Side-chain replacements in an antibody Fv modelled against a Penicillium protein

The target was the ribosomal protein/NADH dehydrogenase domain-containing protein of Penicillium, with the sequence: MSGKYVFTQGLKELRFLFCQTSEASAATRSFLNRAYPTMKKHNPNTPIMMREAAGTQPRVFARYALGKEKQEALSGLTDAQIEDRITQLVKQSS

The starting antibody Fv, numbered sequentially along each chain, was: VH: QVQLVQSGAEVKKPGSSVKVSCKASGGYLIFYHISWVRQAPGQGLEWMGRIEFIFDTTNYAQKFQGRVTITADKSTSTAYMELSSLRSEDTAVYYCARGRIKEAYDPGGYGLDVWGQGTAVTVSS VL: DIQMTQSPSSLSASVGDRVTITCRASQSISSYLSWYQQKPGKAPKLLIYAASSLQSGVPSRFSGSGSGTDFTLTITSLQPEDFATYYCQQGYSSPFTFGQGTKVEIK

Structure prediction before any mutation:
């Protein structure tokens, strides 16, 4: 786990949208429970923000330089699939 | 709808210890802290300390430093508060309450949004 | 430690009245201020967080204002169920201290 989740310098913010209780967000909550401490430890100056809303579909937003933003649906993905998507998203410059 | 359920009332002798549990149901605590707040009979609320679940980080009020230990079990979503060297002035209702951790949410300070039912602790001879 | 001082310690008011409770911090706490309602024998209930944000499920007759050191909780049309003790709490720095409380009695 050491060295995992080192974000590209071009990534300015991650934001996760999910439901605190729904089954649709269960894999997203599972991923965040195990990965958030390492992501924060390795990227202390990059905001990693949570937004909870009842009944919301889980999504992730990545903000890059020059106001560019990318988002991905996390619905229906497993914890491991979410990790793969986050890994790609945080390695991109835009 | 998260609920915090605390362990039952206790009667203790001076010099002993008490350990109160606080279990979350109907939700997760990974981006929350659990604070412990006590209220002596007829008195106001007194903050004792807190634990952040995801980092396992504790903070204690200096008044209780050395006598209080707050721990968490993430697998059962349960926090514990142990108070040692009990005195009669420790007679109080002990509450647990959750709040959002600052690092994971937008700024602006968040309050204690869900409270346990309270655990009455009586310290008498 | 940051001391939180509430005023008044108690008040009596009639149904329909506007009630104002103040909370003063011994140093600036920015907007890290919460208000709670507590009824006898019950746990406190969060009303306001971040000085002015209304907690979900709380009636709109409750509002909060202020920043820095001076904060106000307002109830714009007091109802019989608002008989309770009200507390402020700073969330700026540990220890996260409460005010001493304000008891609201309905005439």

All structures and binding effects described here were computed, and would take experiments to confirm.

The first variant carried tyrosine in place of heavy-chain Phe31 and tryptophan in place of heavy-chain Ile54. Phe31 had rested against target Phe18, Leu32, Tyr36 and Met50, and Ile54 against target Tyr36 and Pro37. The pair was predicted to be highly unfavorable for binding, and the starting design remained the incumbent. The variant could not be placed reliably on the target. Added polarity or bulk may have disturbed a close hydrophobic fit, but neither replacement could be blamed individually.

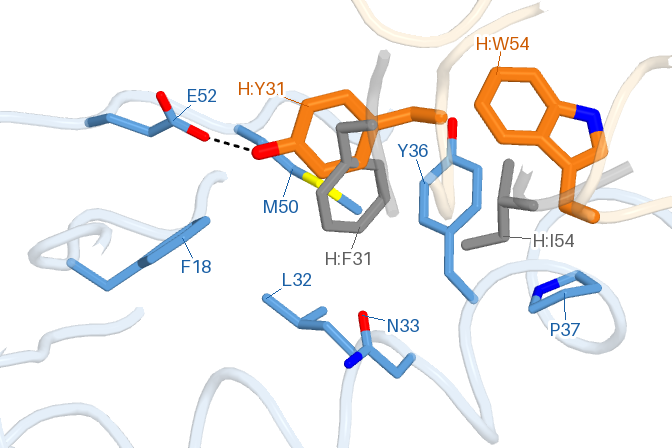
Tyrosine and tryptophan in place of heavy-chain Phe31 and Ile54, with old side chains gray, new ones orange and target residues, including Phe18, Tyr36 and Met50, blue. Here and below, any dashes link polar atoms that lie close in one sampled model; the description keeps to bonds found in a majority of the models.

Lysine in place of heavy-chain Arg100 altered a CDR-H3 residue that had formed a salt bridge with target Glu52. The computed outcome was a gain in binding, and the variant became the incumbent. Lysine made no persistent contact in this model, while heavy-chain Tyr32 gained packing against target Glu52. The smaller cation may have left its neighbor more room while keeping a positive charge near the acid.

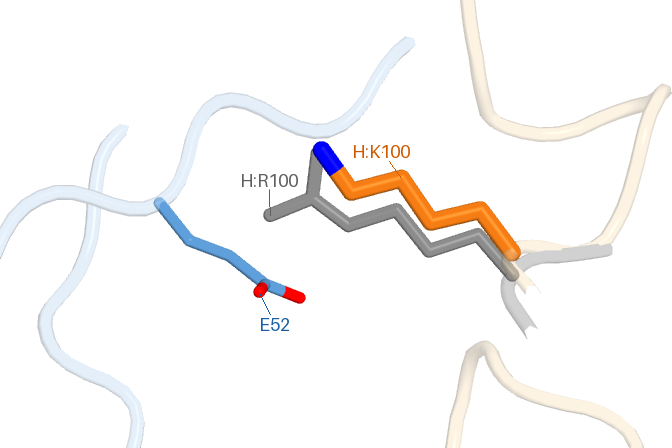
Lysine in place of heavy-chain Arg100, beside target Glu52.

Isoleucine was next tried in place of heavy-chain Ala104, whose backbone had hydrogen-bonded to that of target Met50. Here the replacement sharply lowered predicted binding and was set aside. Isoleucine preserved the bond and added packing against target Tyr36 and Met50, so the contacts did not explain the loss.

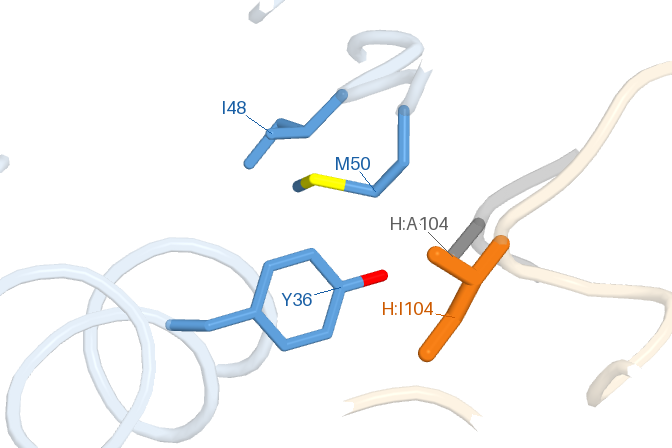
Isoleucine in place of heavy-chain Ala104, with target Tyr36, Ile48 and Met50.

Another variant combined isoleucine in place of heavy-chain Ala104 with tryptophan in place of heavy-chain Tyr105. Next to the alanine's backbone bond, the tyrosine had lain against target Met50 and Glu52 and hydrogen-bonded to the latter. Versus the incumbent, this variant was predicted to be the stronger binder, and both replacements were carried forward.

Ile104 made the same contacts as it had alone, while Trp105 reached target Phe18 as well as Met50 and Glu52. Heavy-chain Tyr28 and Phe31 now touched target Asn33, and heavy-chain Phe55 met target Lys40. In exchange, Phe31 left target Phe18, and heavy-chain Tyr28 and Tyr32 lost their hydrogen bonds to target Gln20 and Glu52, respectively. Since only tryptophan distinguished this variant from the preceding one, it accounted for the recovery, probably because its broader ring covered the nonpolar face of the target's strands more fully.

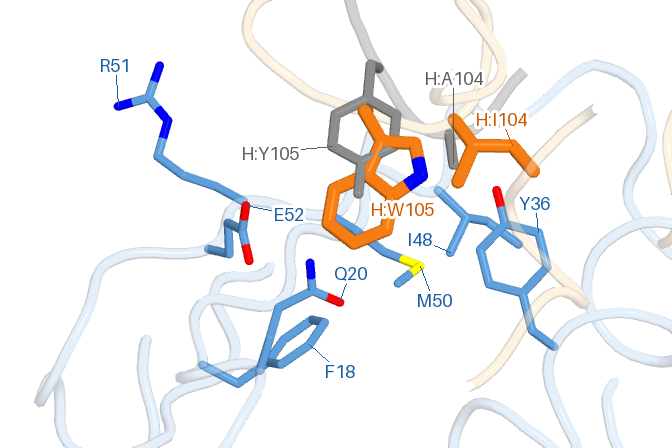
Isoleucine and tryptophan in place of heavy-chain Ala104 and Tyr105, with target Phe18, Tyr36, Met50 and Glu52.

Glutamate was then put in place of heavy-chain Asp106. The aspartate had touched target Met49, paired its backbone with target Met50, and held target Arg51 through a salt bridge and a backbone hydrogen bond. Modelled binding went down, and aspartate was retained. Glutamate kept the Met49 and Met50 contacts but exchanged Arg51 for target Arg15 and approached the like charge of target Glu13. Heavy-chain Phe55 also lost contact with target Pro37 and Lys40. The extra methylene may have carried the carboxylate into a less suitable environment.

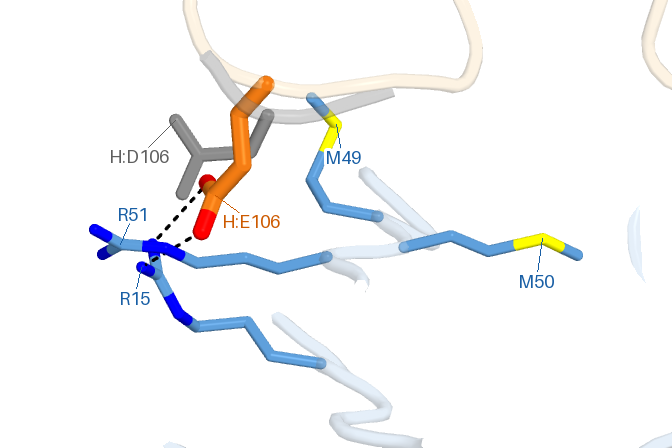
Glutamate in place of heavy-chain Asp106, with target Arg15, Met49, Met50 and Arg51.

Glutamine in place of heavy-chain Ile30 changed a CDR-H1 residue that had leaned on Asn33 and Pro37 in a helical part of the target. The replacement was computed to be unfavorable for binding and was dropped. Glutamine hydrogen-bonded to the Asn33 backbone but gave up the packing, and heavy-chain Phe55 again left target Pro37 and Lys40. The new bond apparently did not repay the lost nonpolar contact.

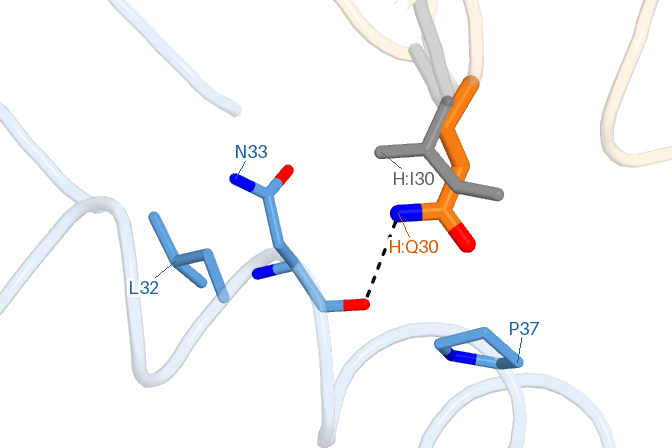
Glutamine in place of heavy-chain Ile30, near target Leu32, Asn33 and Pro37.

Serine was tested in place of heavy-chain Ile101, which had no lasting contact with the target. The predicted outcome was a large loss of binding, so isoleucine stayed. Serine made no stable contact either, yet heavy-chain Tyr28 lost target Asn33, heavy-chain Phe55 lost target Pro37, and heavy-chain Asp106 lost its salt bridge to target Arg51. Ile101 may therefore have supported the shape of CDR-H3 through packing within the antibody.

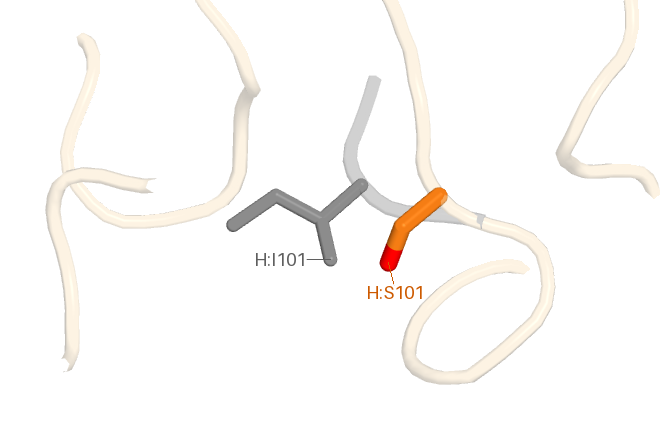
Serine in place of heavy-chain Ile101, with no target residue near enough to be drawn.

Alanine in place of heavy-chain Thr58 affected a CDR-H2 position that likewise had no regular partner on the target. Here the replacement lowered modelled binding and was not kept. Alanine gained no partner, while the contact of heavy-chain Phe55 with target Pro37 and the salt bridge from heavy-chain Asp106 to target Arg51 disappeared. An indirect effect on loop position was plausible.

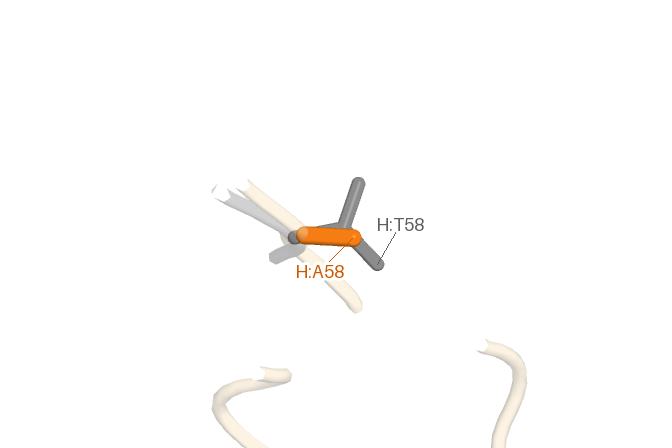
Alanine in place of heavy-chain Thr58, with no target residue close enough to show.

Tyrosine in place of heavy-chain Asp106 removed the charge from the residue that engaged target Met49, Met50 and Arg51. Versus the incumbent, this variant was expected to bind about equally well, and the incumbent stood. Tyrosine kept the backbone bond to Met50 and lay against all of these residues as well as target Arg15. Broader packing seemed to compensate for the missing salt bridge.

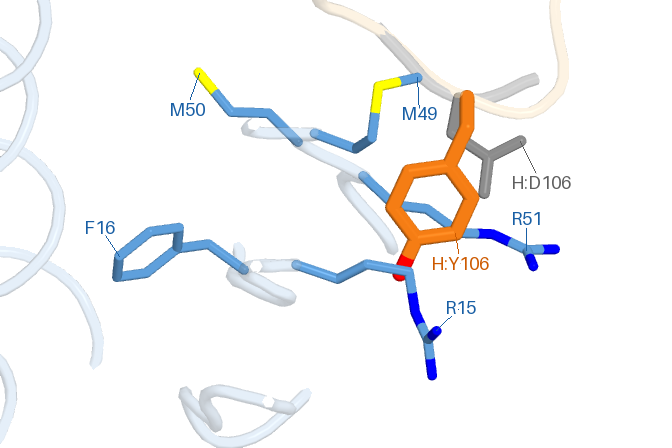
Tyrosine in place of heavy-chain Asp106, with target Arg15, Met49, Met50 and Arg51.

Glycine in place of heavy-chain Tyr28 removed a CDR-H1 ring that had rested on target Asn33. Predicted binding went up, and this variant became the incumbent. Glycine had no persistent contact with the target, so the contacts offered no explanation. Its backbone freedom may have let the loop settle with less strain.

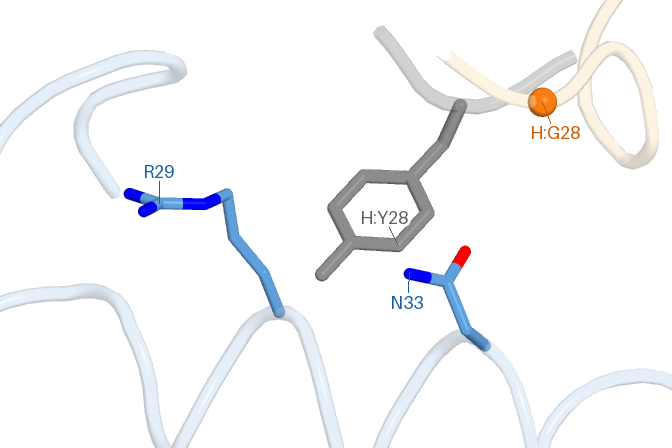
Glycine in place of heavy-chain Tyr28, near target Arg29 and Asn33.

On this background, glutamate was again put in place of heavy-chain Asp106, which still engaged target Met49, Met50 and Arg51. The replacement was predicted to be roughly neutral for binding and was not adopted. Glutamate formed a salt bridge with target Arg15, touched Met49 and Arg51, and kept the backbone bond to Met50. It no longer came close to target Glu13, which may explain why it was better tolerated than before.

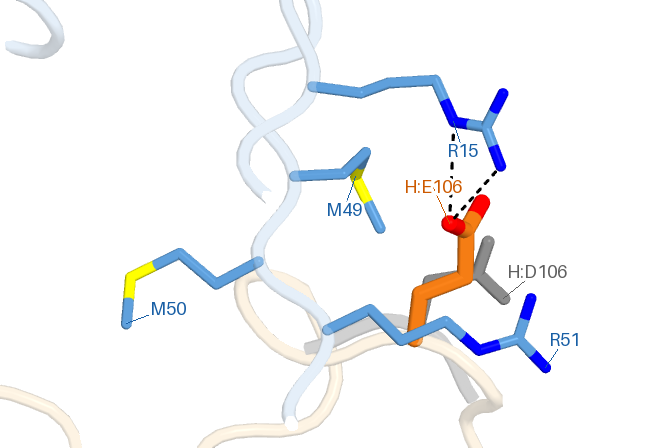
Glutamate in place of heavy-chain Asp106, among target Arg15, Met49, Met50 and Arg51.

Leucine was tried in place of heavy-chain Phe55, whose ring had extended from CDR-H2 across target Pro37, Lys40 and Lys41. The modelled outcome was a large loss of binding, and phenylalanine was retained. Leucine held none of these contacts, although heavy-chain Trp105 gained one with target Arg51. Leucine probably lacked the reach and flat face to cover the proline and the aliphatic parts of the lysines.

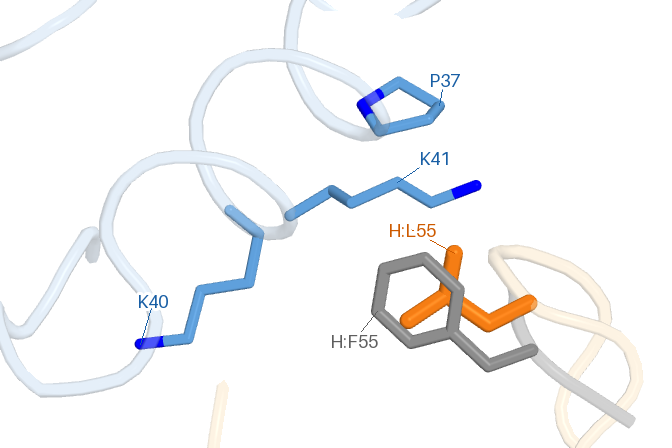
Leucine in place of heavy-chain Phe55, with target Pro37, Lys40 and Lys41.

Tyrosine in place of heavy-chain Trp105 restored the starting residue where the indole had spanned target Phe18, Met50 and Glu52. Here the replacement greatly lowered computed binding and was discarded. Tyrosine still touched the latter residues but missed Phe18, while heavy-chain Asp106 gained a salt bridge with target Arg15. This supported the inference that the larger ring mattered, at least beside heavy-chain Ile104.

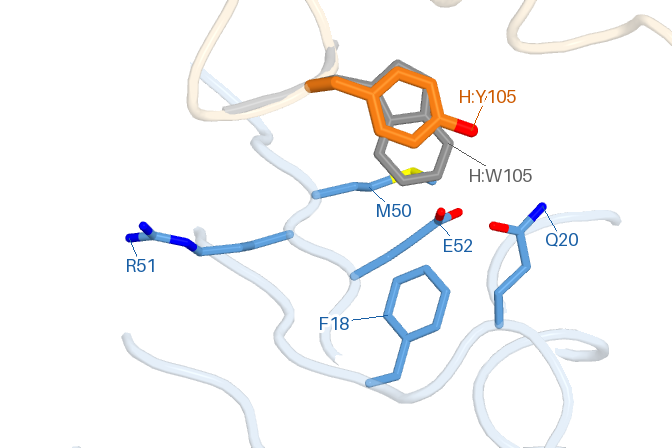
Tyrosine in place of heavy-chain Trp105, with target Phe18, Met50 and Glu52.

Tyrosine was also put in place of heavy-chain Pro107, which had only grazed target Arg51. Against the incumbent, this variant was predicted to be the weaker binder, and proline stayed. Tyrosine found no stable partner, though heavy-chain Asp106 added packing against Arg51. Proline's rigidity may have helped hold the adjacent backbone in position against the target strand.

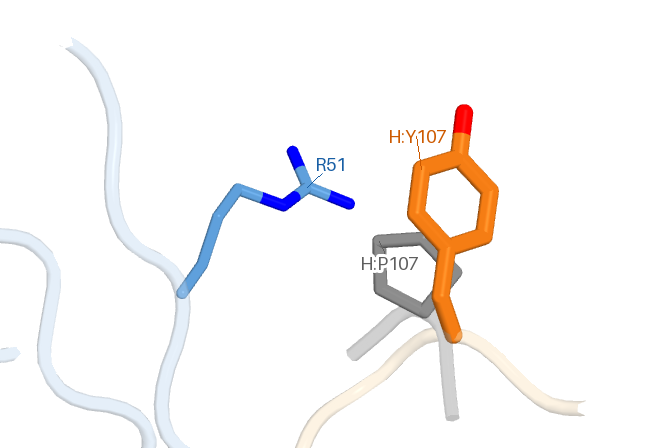
Tyrosine in place of heavy-chain Pro107, near target Arg51.

A further variant paired isoleucine in place of heavy-chain Glu52 with glutamate in place of heavy-chain Asp106. The former position, in CDR-H2, had no consistent target contact, whereas the latter engaged target Met49, Met50 and Arg51. Predicted binding went down steeply, leaving the incumbent unchanged. No dependable arrangement of the complex emerged. Because Glu106 alone had been about neutral on this background, the isoleucine was implicated, alone or in combination, perhaps through the loss of polar interactions within the antibody.

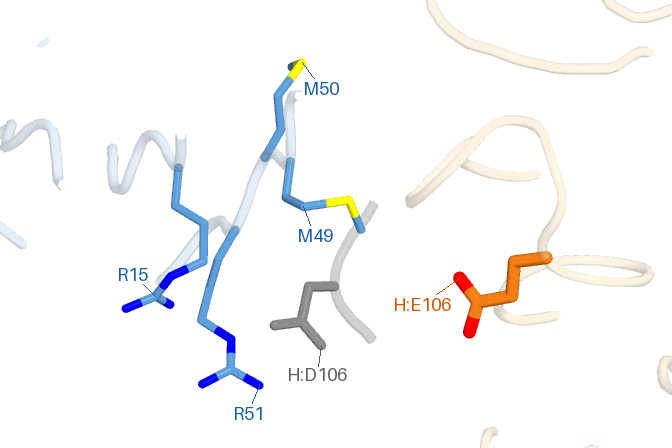
Glutamate in place of heavy-chain Asp106, with the variant laid onto the earlier design's pose beside target Arg15, Met49, Met50 and Arg51.

Tryptophan in place of heavy-chain Phe31 enlarged a ring that had sat among target Leu32, Asn33, Tyr36 and Met50. The replacement was computed to be strongly unfavorable for binding and was rejected. The variant's position on the target was too uncertain to assign contacts. The site between helix and strand was probably too snug for an indole, consistent with the earlier result for the pair that included Tyr31.

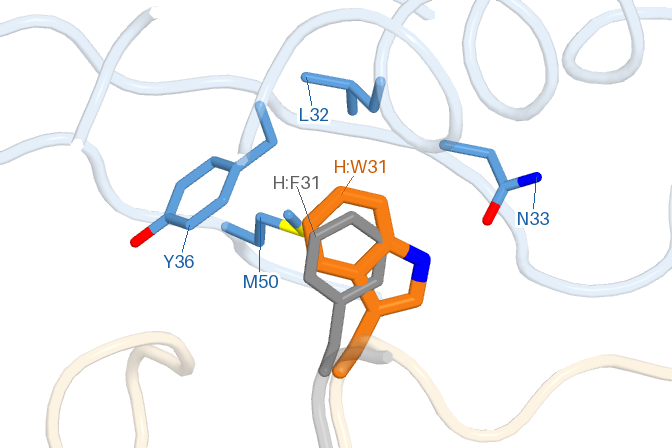
Tryptophan in place of heavy-chain Phe31, with target Leu32, Asn33, Tyr36 and Met50.

Leucine in place of heavy-chain Ile54 moved the branch point of a side chain that had touched target Tyr36 and Pro37. The predicted outcome was a loss of binding, and isoleucine was kept. Leucine touched the same residues and heavy-chain Asp106 gained a salt bridge with target Arg15, so the contacts did not account for the result. The β-branched shape may simply have fitted better.

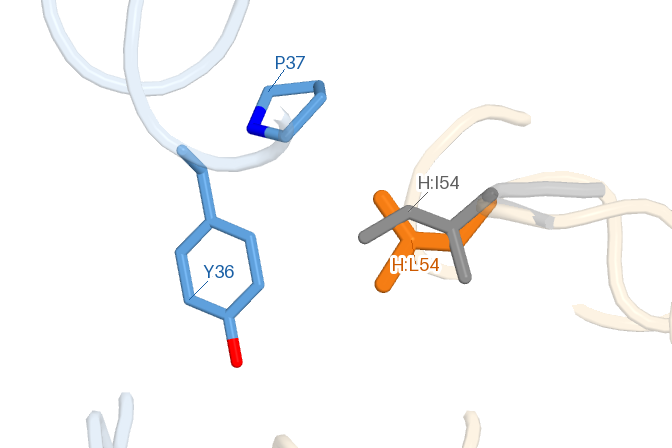
Leucine in place of heavy-chain Ile54, with target Tyr36 and Pro37.

The best design overall carried glycine in place of Tyr28, lysine in place of Arg100, isoleucine in place of Ala104 and tryptophan in place of Tyr105, all in the heavy chain. It was predicted to bind far better than the starting design, and its interface was modelled with confidence. Its sequence was: VH: QVQLVQSGAEVKKPGSSVKVSCKASGGGLIFYHISWVRQAPGQGLEWMGRIEFIFDTTNYAQKFQGRVTITADKSTSTAYMELSSLRSEDTAVYYCARGKIKEIWDPGGYGLDVWGQGTAVTVSS VL: DIQMTQSPSSLSASVGDRVTITCRASQSISSYLSWYQQKPGKAPKLLIYAASSLQSGVPSRFSGSGSGTDFTLTITSLQPEDFATYYCQQGYSSPFTFGQGTKVEIK

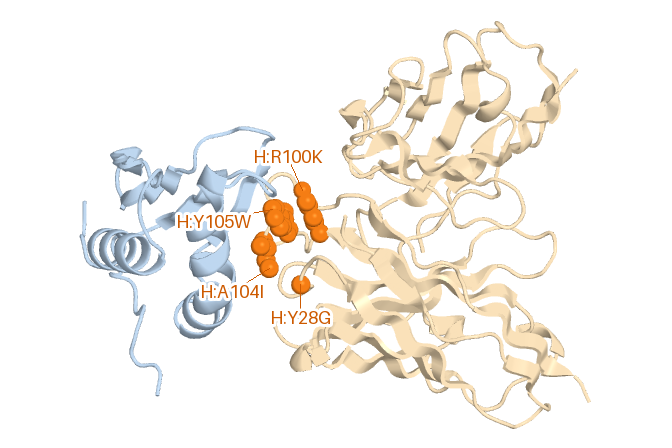
The whole final complex, with the target pale blue, the binder pale orange and the side chains that differ from the start as orange spheres.

Against this target, the predictions favored a largely hydrophobic interface carried by heavy-chain rather than light-chain residues. The target's helical surface from Leu32 to Lys41 was best served by heavy-chain Phe31, β-branched Ile54 and aromatic Phe55, with isoleucine preferred to glutamine at position 30. Along the target's strands, they favored heavy-chain Trp105 over target Phe18, Met50 and Glu52, flanked by backbone bonds from heavy-chain residues 104 and 106 to target Met50. Ile104 fared well only alongside Trp105, and its own benefit was not established. Position 106 accepted aspartate or tyrosine, and glutamate in only one background. At the polar edge of the final model, heavy-chain Lys100 did form a salt bridge with target Glu52, and heavy-chain Tyr32 hydrogen-bonded to target Gln20, while heavy-chain position 28 needed no side chain.

Within the heavy chain, the predictions argued against enlarging Phe31, shrinking Phe55 or Trp105, and reshaping Ile54. They also favored keeping heavy-chain Thr58, Ile101, Pro107 and probably Glu52, which had little or no contact with the target but may have held the binding loops in shape.